Interviewer: What surface does this nanobody cover on its target, a phage protein from unclassified Caudoviricetes?

Designer: A helical face with leucines and aromatic rings, flanked by acidic residues and arginines. The structures and binding outcomes are all computed, with no measurements behind them.

Interviewer: The target is: MSARSKRIAQANREWAASLDELDRELFVAYNAPRLAQLHRAARRGDGDALHQARRLQSRLDACRKVSKQGLRNKY

The starting nanobody is: QVQLQESGGGLVQAGGSLRLSCAASGITLSEYVVAWYRQTPGKQRERIAIIDIDGAPIYVDSVKGRFTISRDDAKNTMYLQMNSLIPEDTAVYYCNLSEVTPYGIQRFWGRGTQVTVSS

Here is the predicted structure of the unmutated complex.
Amino acid sequence: MSARSKRIAQANREWAASLDELDRELFVAYNAPRLAQLHRAARRGDGDALHQARRLQSRLDACRKVSKQGLRNKY
Amino acid sequence: QVQLQESGGGLVQAGGSLRLSCAASGITLSEYVVAWYRQTPGKQRERIAIIDIDGAPIYVDSVKGRFTISRDDAKNTMYLQMNSLIPEDTAVYYCNLSEVTPYGIQRFWGRGTQVTVSS
């Protein structure tokens, strides 16, 4: 993982930690299907969709990681 | 400009009822996740009721069965019906709208309305 990629991942984890657990759950629920759509478009050669997919994936990973550390899903 | 204005708060005796309203302008309420929060001095704001854009209402245990969140899309207004009030319900109540995007969550808050439940 490049130094730039590590900085982006850390910034996204800090952002995710600033949300409450409900916000993280909502972000994941609404955006996971959107990520699948972006991957389908990227496979058809849409470079903007690939870029968007990579950025959205990082935010989803950060939310999931912070929520996993939080022990419980209450909603 | 998005604006949310709560009303309907006040002083009520334990066992009583209040109906809070939240009128929205600058947005269409039905396109958002809607929620009620409350806050007592010295504590963090607590979400007590929520409806996502196409889901059923969800409540925290302390208000379940006593409080009902609803919305009237024609009036662009959401409501909190509060029954069987107890002194522990005393708080400032805030309405909240949330938009979930690929970049984050955008929140809009009302100014709050005081509810005071006397024993």

Numbering runs sequentially along each chain. What touches what?

Designer: In the binder's CDR3 loop, Val100 packs against the target's Leu26, Phe27 and Tyr30. The backbones of Thr101 and Pro102 hydrogen-bond to the target's Asn31 and Arg59 respectively, while Ile105 and Arg107 meet its Asp23. Framework Arg47 rests on target Leu22, and CDR2's Ile53 on Tyr30. This is our first working design.

Interviewer: Would I105G+R107K hurt how this binder sticks?

Designer: Yes, it's predicted to hurt badly, leaving no reliable pose. Ile105 packed on the target's Asp23 and Arg107 formed a salt bridge with it. Lysine keeps the charge but offers fewer hydrogen bonds, and glycine removes the packing side chain.

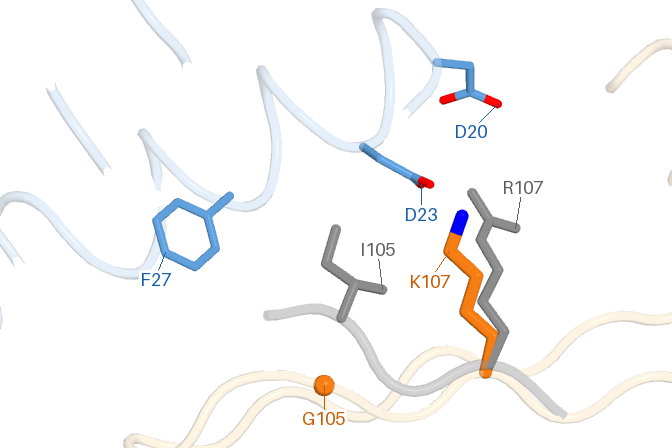
R107K+I105G overlaid on the earlier pose near Asp20, Asp23 and Phe27, with old side chains gray, new ones orange and target residues blue. Only one of the repeated predictions is pictured each time, with dashes for its possible hydrogen bonds; some don't hold up in repeat predictions, and the text doesn't count them.

Interviewer: Does I53L+T101S+G104R leave the target bound more firmly?

Designer: No, far less firmly in the prediction, with no settled placement. Leucine reshapes the Tyr30 contact, and serine could in principle keep the backbone bond to Asn31. Arginine adds bulk and charge where CDR3's Gly104 grazed the target's Trp15 and Phe27.

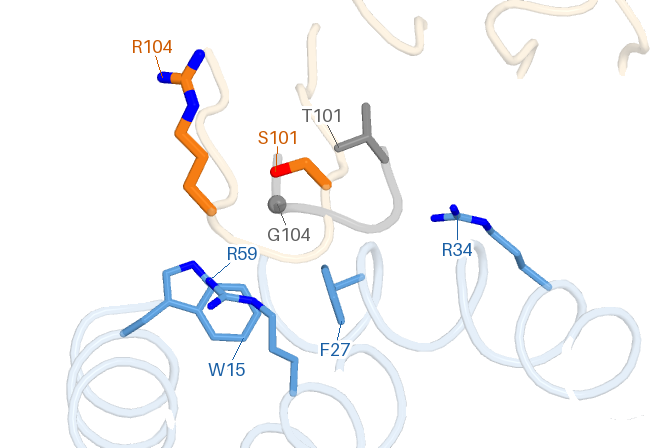
T101S+G104R with the target's Trp15, Phe27, Arg34 and Arg59.

Interviewer: Is P102G+Y103T a downgrade?

Designer: Yes, a steep predicted downgrade, and the pose becomes uncertain. Pro102 packed on the target's Arg34, while neighboring Tyr103 only brushed Trp15, Phe27 and Arg59. Glycine may leave the loop too loose, though the changes can't be separated.

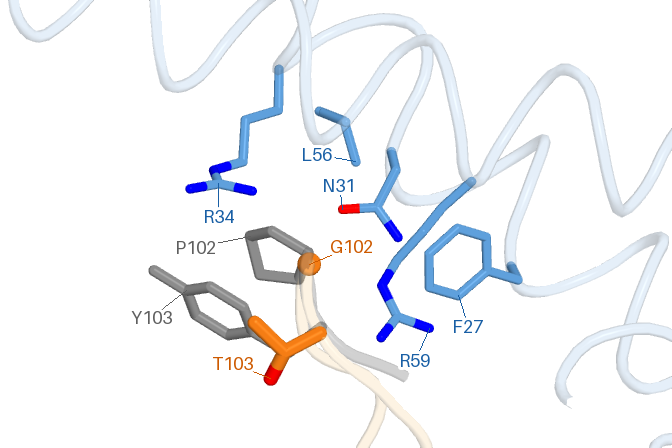
P102G+Y103T amid the target's Phe27, Asn31, Arg34, Leu56 and Arg59.

Interviewer: Would you expect Y103N+I105W+R107I to help engagement?

Designer: No, it should hinder it severely. No dependable pose emerges. Besides shrinking Tyr103, it puts a bulky ring and a nonpolar side chain where the binder met Asp23, plausibly leaving that charge without a partner.

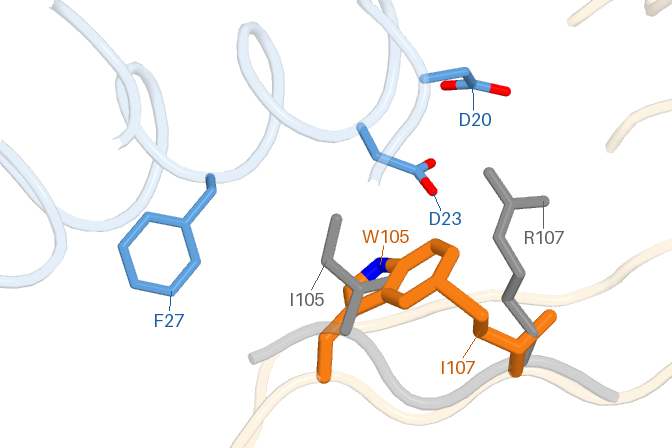
I105W+R107I laid onto the earlier pose beside the target's Asp20, Asp23 and Phe27.

Interviewer: Is T101S+Y103L+R107I better, worse or the same?

Designer: Much worse, as modelled, with no clear docking position. Ile105 stays this time, but isoleucine at 107 still cannot replace the salt bridge to Asp23. That is a shared suspect, although the other changes could contribute.

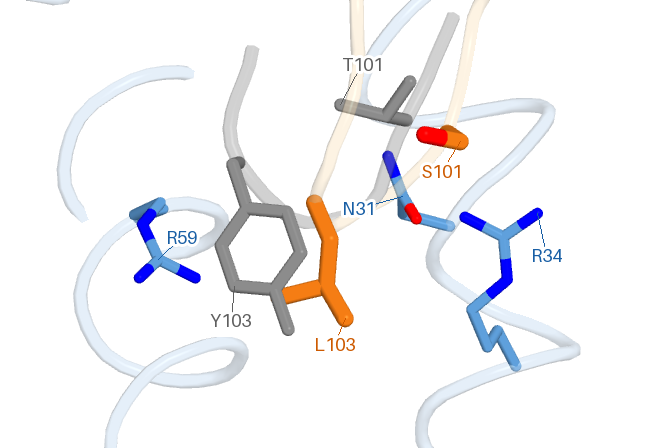
T101S+Y103L overlaid on the earlier pose near the target's Asn31, Arg34 and Arg59.

Interviewer: Would V100G+G104A hurt binding?

Designer: Yes, heavy damage is predicted, and the binder finds no firm placement. Alanine adds just a methyl near Trp15 and Phe27, whereas glycine strips away the side chain covering Leu26, Phe27 and Tyr30. I suspect that lost hydrophobic packing.

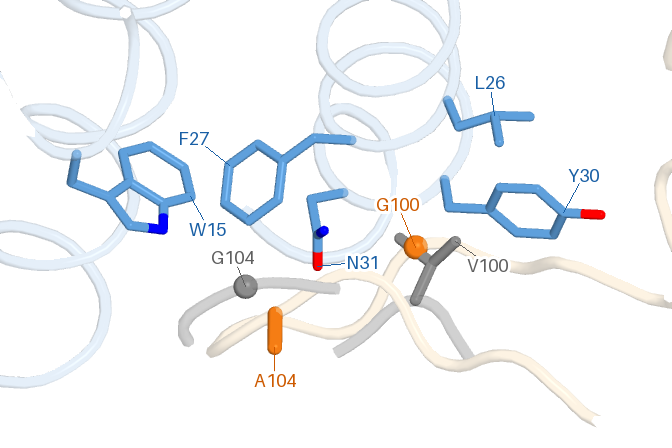
V100G+G104A with the target's Trp15, Leu26, Phe27, Tyr30 and Asn31.

Interviewer: Does D52P+R107G hold the target more firmly?

Designer: No, it's expected to hold far less firmly, without a trustworthy pose. CDR2's Asp52 only skimmed Tyr30, but proline could distort that loop. Glycine at 107 also gives up the Asp23 salt bridge.

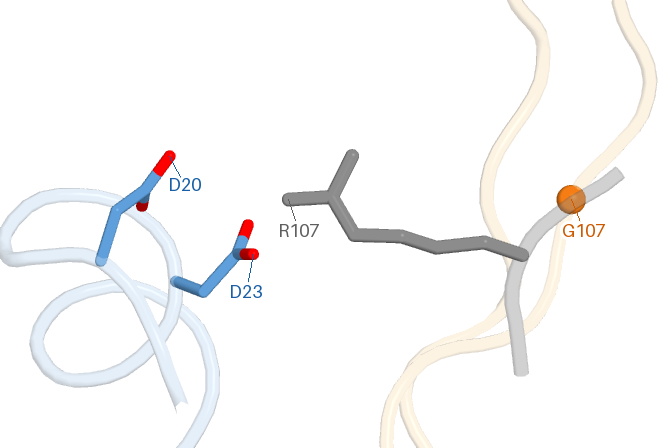
R107G beside the target's Asp20 and Asp23.

Interviewer: Should P102A+Y103V+I105L count as a downgrade?

Designer: Yes, a large computed one, with the pose unresolved. All these CDR3 replacements are hydrophobic, but they reshape the contacts with Arg34 and Asp23 and remove the ring near Arg59. Being greasy is apparently not enough.

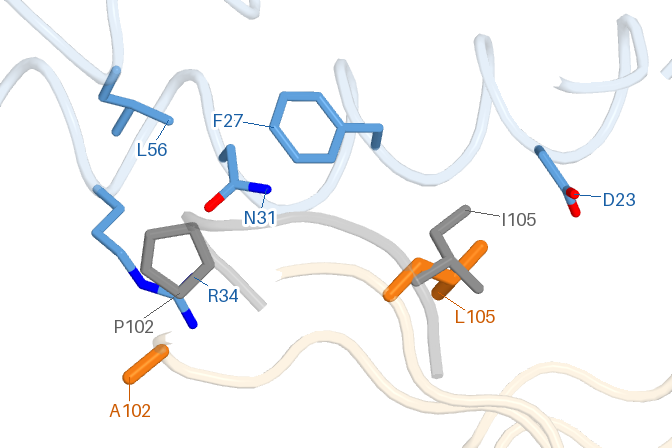
P102A+I105L laid onto the earlier pose near the target's Asp23, Phe27, Asn31, Arg34 and Leu56.

Interviewer: Should D52N+V100T+I105M help engagement?

Designer: No, it should hinder it greatly, and no convincing complex forms. Threonine matches valine's shape but brings a hydroxyl to the Leu26, Phe27 and Tyr30 patch, which may be costly. Asp52 also loses its charge, and position 105 its branching.

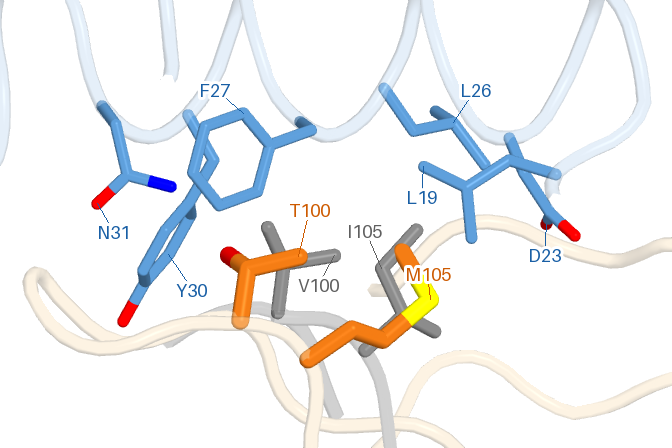
V100T+I105M with the target's Leu19, Asp23, Leu26, Phe27, Tyr30 and Asn31.

Interviewer: How does I50G+V100I+G104E compare?

Designer: Far worse in the prediction, with no reliable placement. CDR2's Ile50 lightly touched Leu22 and Leu26, and glycine may leave a hollow there. Glutamate brings charge toward Trp15 and Phe27, while position 100 stays hydrophobic. No single change can be blamed.

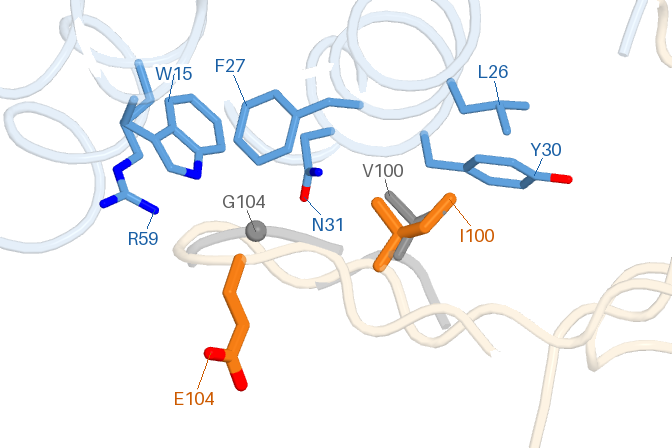
V100I+G104E near the target's Trp15, Leu26, Phe27, Tyr30 and Arg59.

Interviewer: Would Y103L+I105W hurt?

Designer: Yes, it's predicted to hurt greatly. The pose is uncertain even with Arg107 retained. Tryptophan may be too large for Ile105's place against Asp23, though leucine also alters the light contacts of Tyr103.

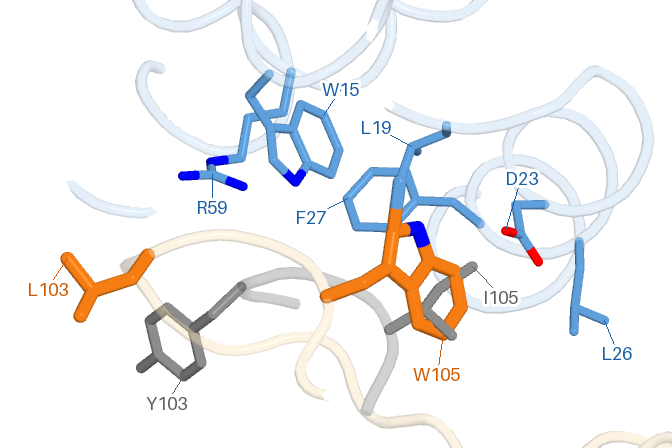
I105W+Y103L with the target's Trp15, Leu19, Asp23, Leu26, Phe27 and Arg59.

Interviewer: Does P102D+Y103F bind more firmly?

Designer: No, much less firmly, as computed, and without a settled pose. Phenylalanine drops only a hydroxyl, so I suspect aspartate replacing the proline that packed on Arg34. Nearby arginines don't guarantee that an acid will fit.

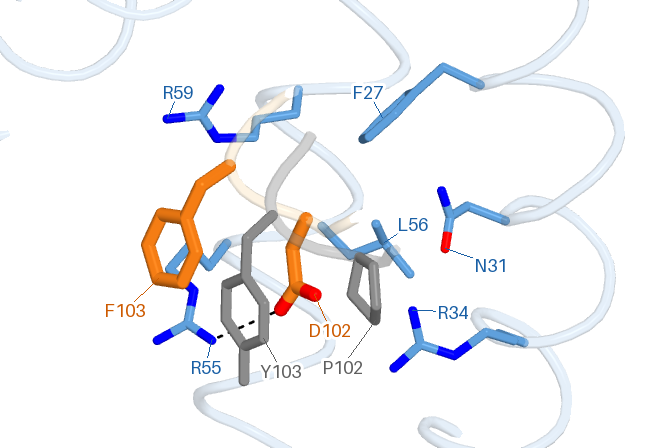
P102D+Y103F among the target's Phe27, Asn31, Arg34, Arg55, Leu56 and Arg59.

Interviewer: Is Y103R+G104P a downgrade?

Designer: Yes, a major predicted downgrade, with no credible pose. Both original residues made only glancing contacts. Still, arginine could be repelled by the target's Arg59, and proline restricts a backbone that glycine left free.

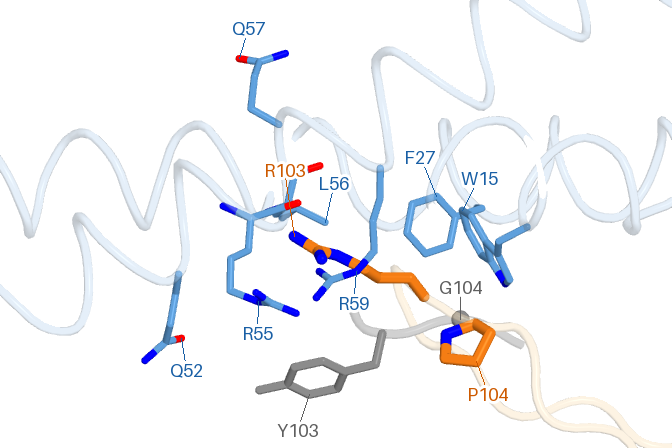
Y103R+G104P overlaid on the earlier pose near the target's Trp15, Phe27, Arg55 and Arg59.

Interviewer: Would you expect Y103E+R107H to help?

Designer: Yes, it should help. Glu103 makes a backbone hydrogen bond to Arg59, which tyrosine only brushed, and its charge may suit that basic neighborhood. His107 trades the salt bridge for a hydrogen bond and packing with Asp23. CDR1's Val33 also gains packing on Tyr30. The changes share the credit, and this mutant becomes the working design.

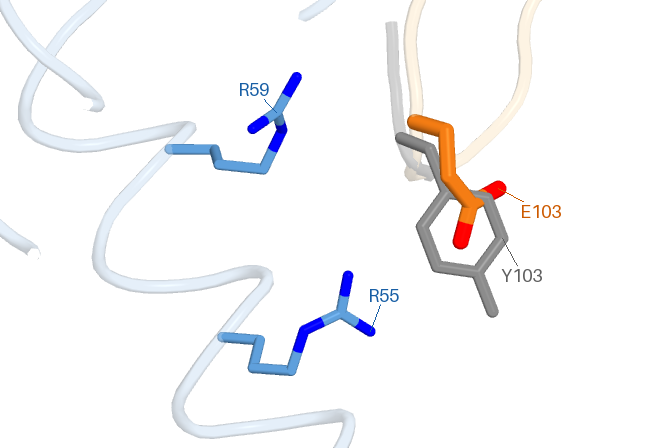
Y103E beside the target's Arg55 and Arg59.

Interviewer: Against that, is G104R+I105L better, worse or the same?

Designer: Worse, by prediction. Arg104 finds no lasting contact where glycine grazed Trp15 and Phe27. Ile105 packs on both Asp23 and Phe27 in the working design, but leucine keeps only Asp23, suggesting that the branching pattern matters.

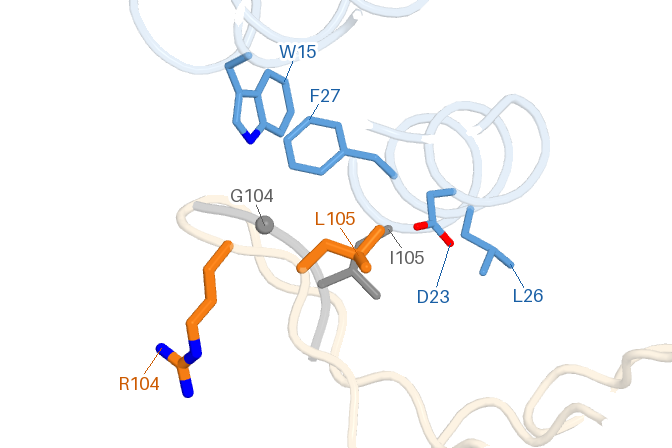
I105L+G104R with the target's Trp15, Asp23, Leu26 and Phe27.

Interviewer: Would T101G+G104A hurt?

Designer: No, likely no real effect. Gly101 keeps the bond to Asn31, which uses the backbone. Ala104 grazes Phe27 though no longer Trp15, and Glu103 gains packing on Arg59. Alanine being tolerated here points toward V100G in the earlier pairing. The working design stays.

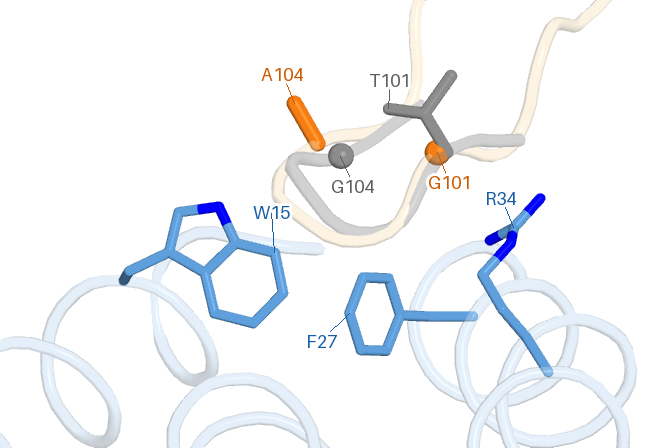
T101G+G104A near the target's Trp15, Phe27 and Arg34.

Interviewer: Does V100I+Q106T leave the target bound more firmly?

Designer: Yes, more firmly in the prediction. Val100 in the working design packs on Leu26 and Tyr30, with a backbone bond to Arg34. The larger isoleucine keeps these and reaches Phe27. CDR3 position 106 makes no steady contact either way, so better hydrophobic filling is the likelier cause, though it isn't isolated. Both changes carry forward.

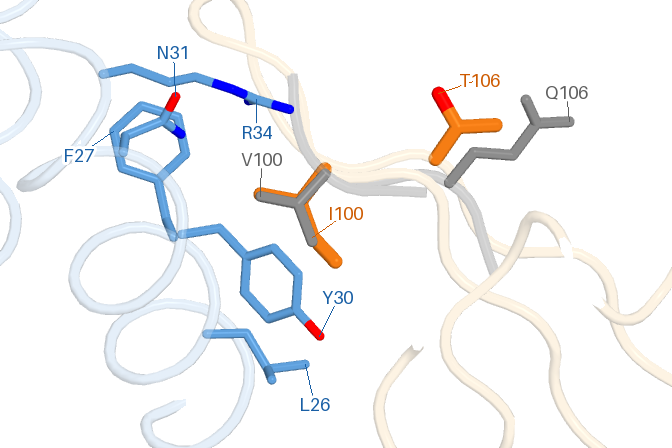
V100I+Q106T with the target's Leu26, Phe27, Tyr30, Asn31 and Arg34.

Interviewer: Is L29I+E31R+P102Q a downgrade?

Designer: No, a predicted upgrade. Gln102 packs on the target's Leu56, whereas proline lay against Arg34. Glu103 gains a salt bridge to Arg55 and bonds through its backbone to Arg59, perhaps because the loop resettles. The binder's CDR1 positions 29 and 31 make no steady contact before or after, so contacts don't explain any part they play. This becomes the working design.

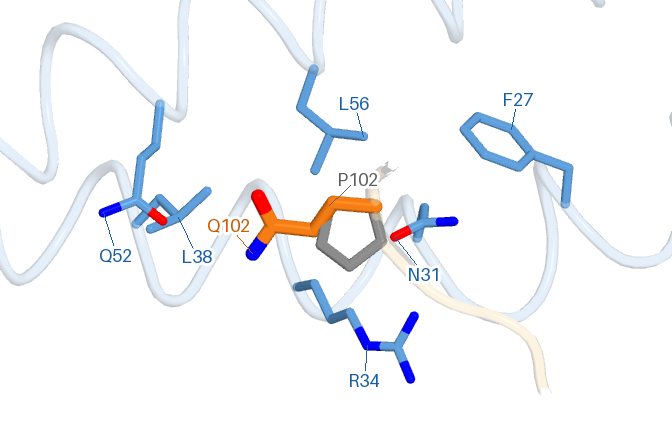
P102Q among the target's Phe27, Asn31, Arg34, Leu38, Gln52 and Leu56.

Interviewer: Would you expect Q102D+I105L to help?

Designer: No, it should hinder engagement severely, leaving no dependable pose. Aspartate is shorter than glutamine and charged, probably a poor partner for Leu56. Leucine replaces an isoleucine that now packs on Asp23, Leu26 and Phe27. Both replacements have appeared only in mutants that fared worse.

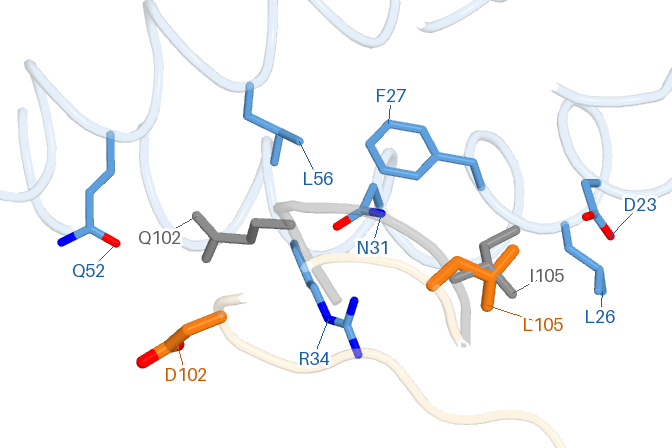
Q102D+I105L laid onto the earlier pose near the target's Asp23, Leu26, Phe27 and Leu56.

Interviewer: Which design comes out best?

Designer: The one carrying L29I+E31R+V100I+P102Q+Y103E+Q106T+R107H, predicted to bind far better than the start, with a confidently modelled interface: QVQLQESGGGLVQAGGSLRLSCAASGITISRYVVAWYRQTPGKQRERIAIIDIDGAPIYVDSVKGRFTISRDDAKNTMYLQMNSLIPEDTAVYYCNLSEITQEGITHFWGRGTQVTVSS

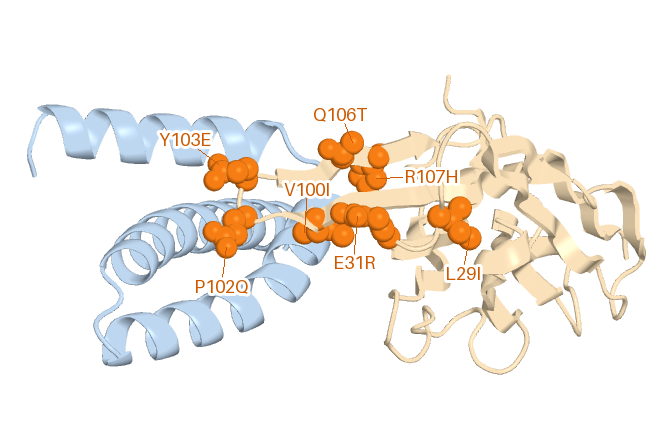
The whole final complex, with the target pale blue, the binder pale orange and side chains that differ from the start as orange spheres.

Interviewer: So what does this target want from a binder?

Designer: The predictions favor branched hydrophobic side chains over its Leu26, Phe27 and Tyr30. In the final model, the binder's Ile100 covers Leu26 and Tyr30, while Ile105 covers Asp23, Leu26 and Phe27. Around them they favor polar partners: His107 for Asp23, Glu103 for Arg55, and an uncharged Gln102 that packs on Leu56. Backbone bonds from binder positions 100, 101 and 103 reach Arg34, Asn31 and Arg59, and the side chain at 101 seems dispensable.

Outside CDR3, the binder's Val33 and Asp52 meet Tyr30, and Tyr37 rests on Leu22. Arg47 contacts Leu22 and Leu26 and forms a salt bridge with Glu25.

The predictions discourage glycine or threonine at 100, aspartate at 102, anything larger than alanine at 104, replacing Ile105, and side chains at 107 that cannot hydrogen-bond. Every mutant combined changes, so these single-position preferences remain inferences.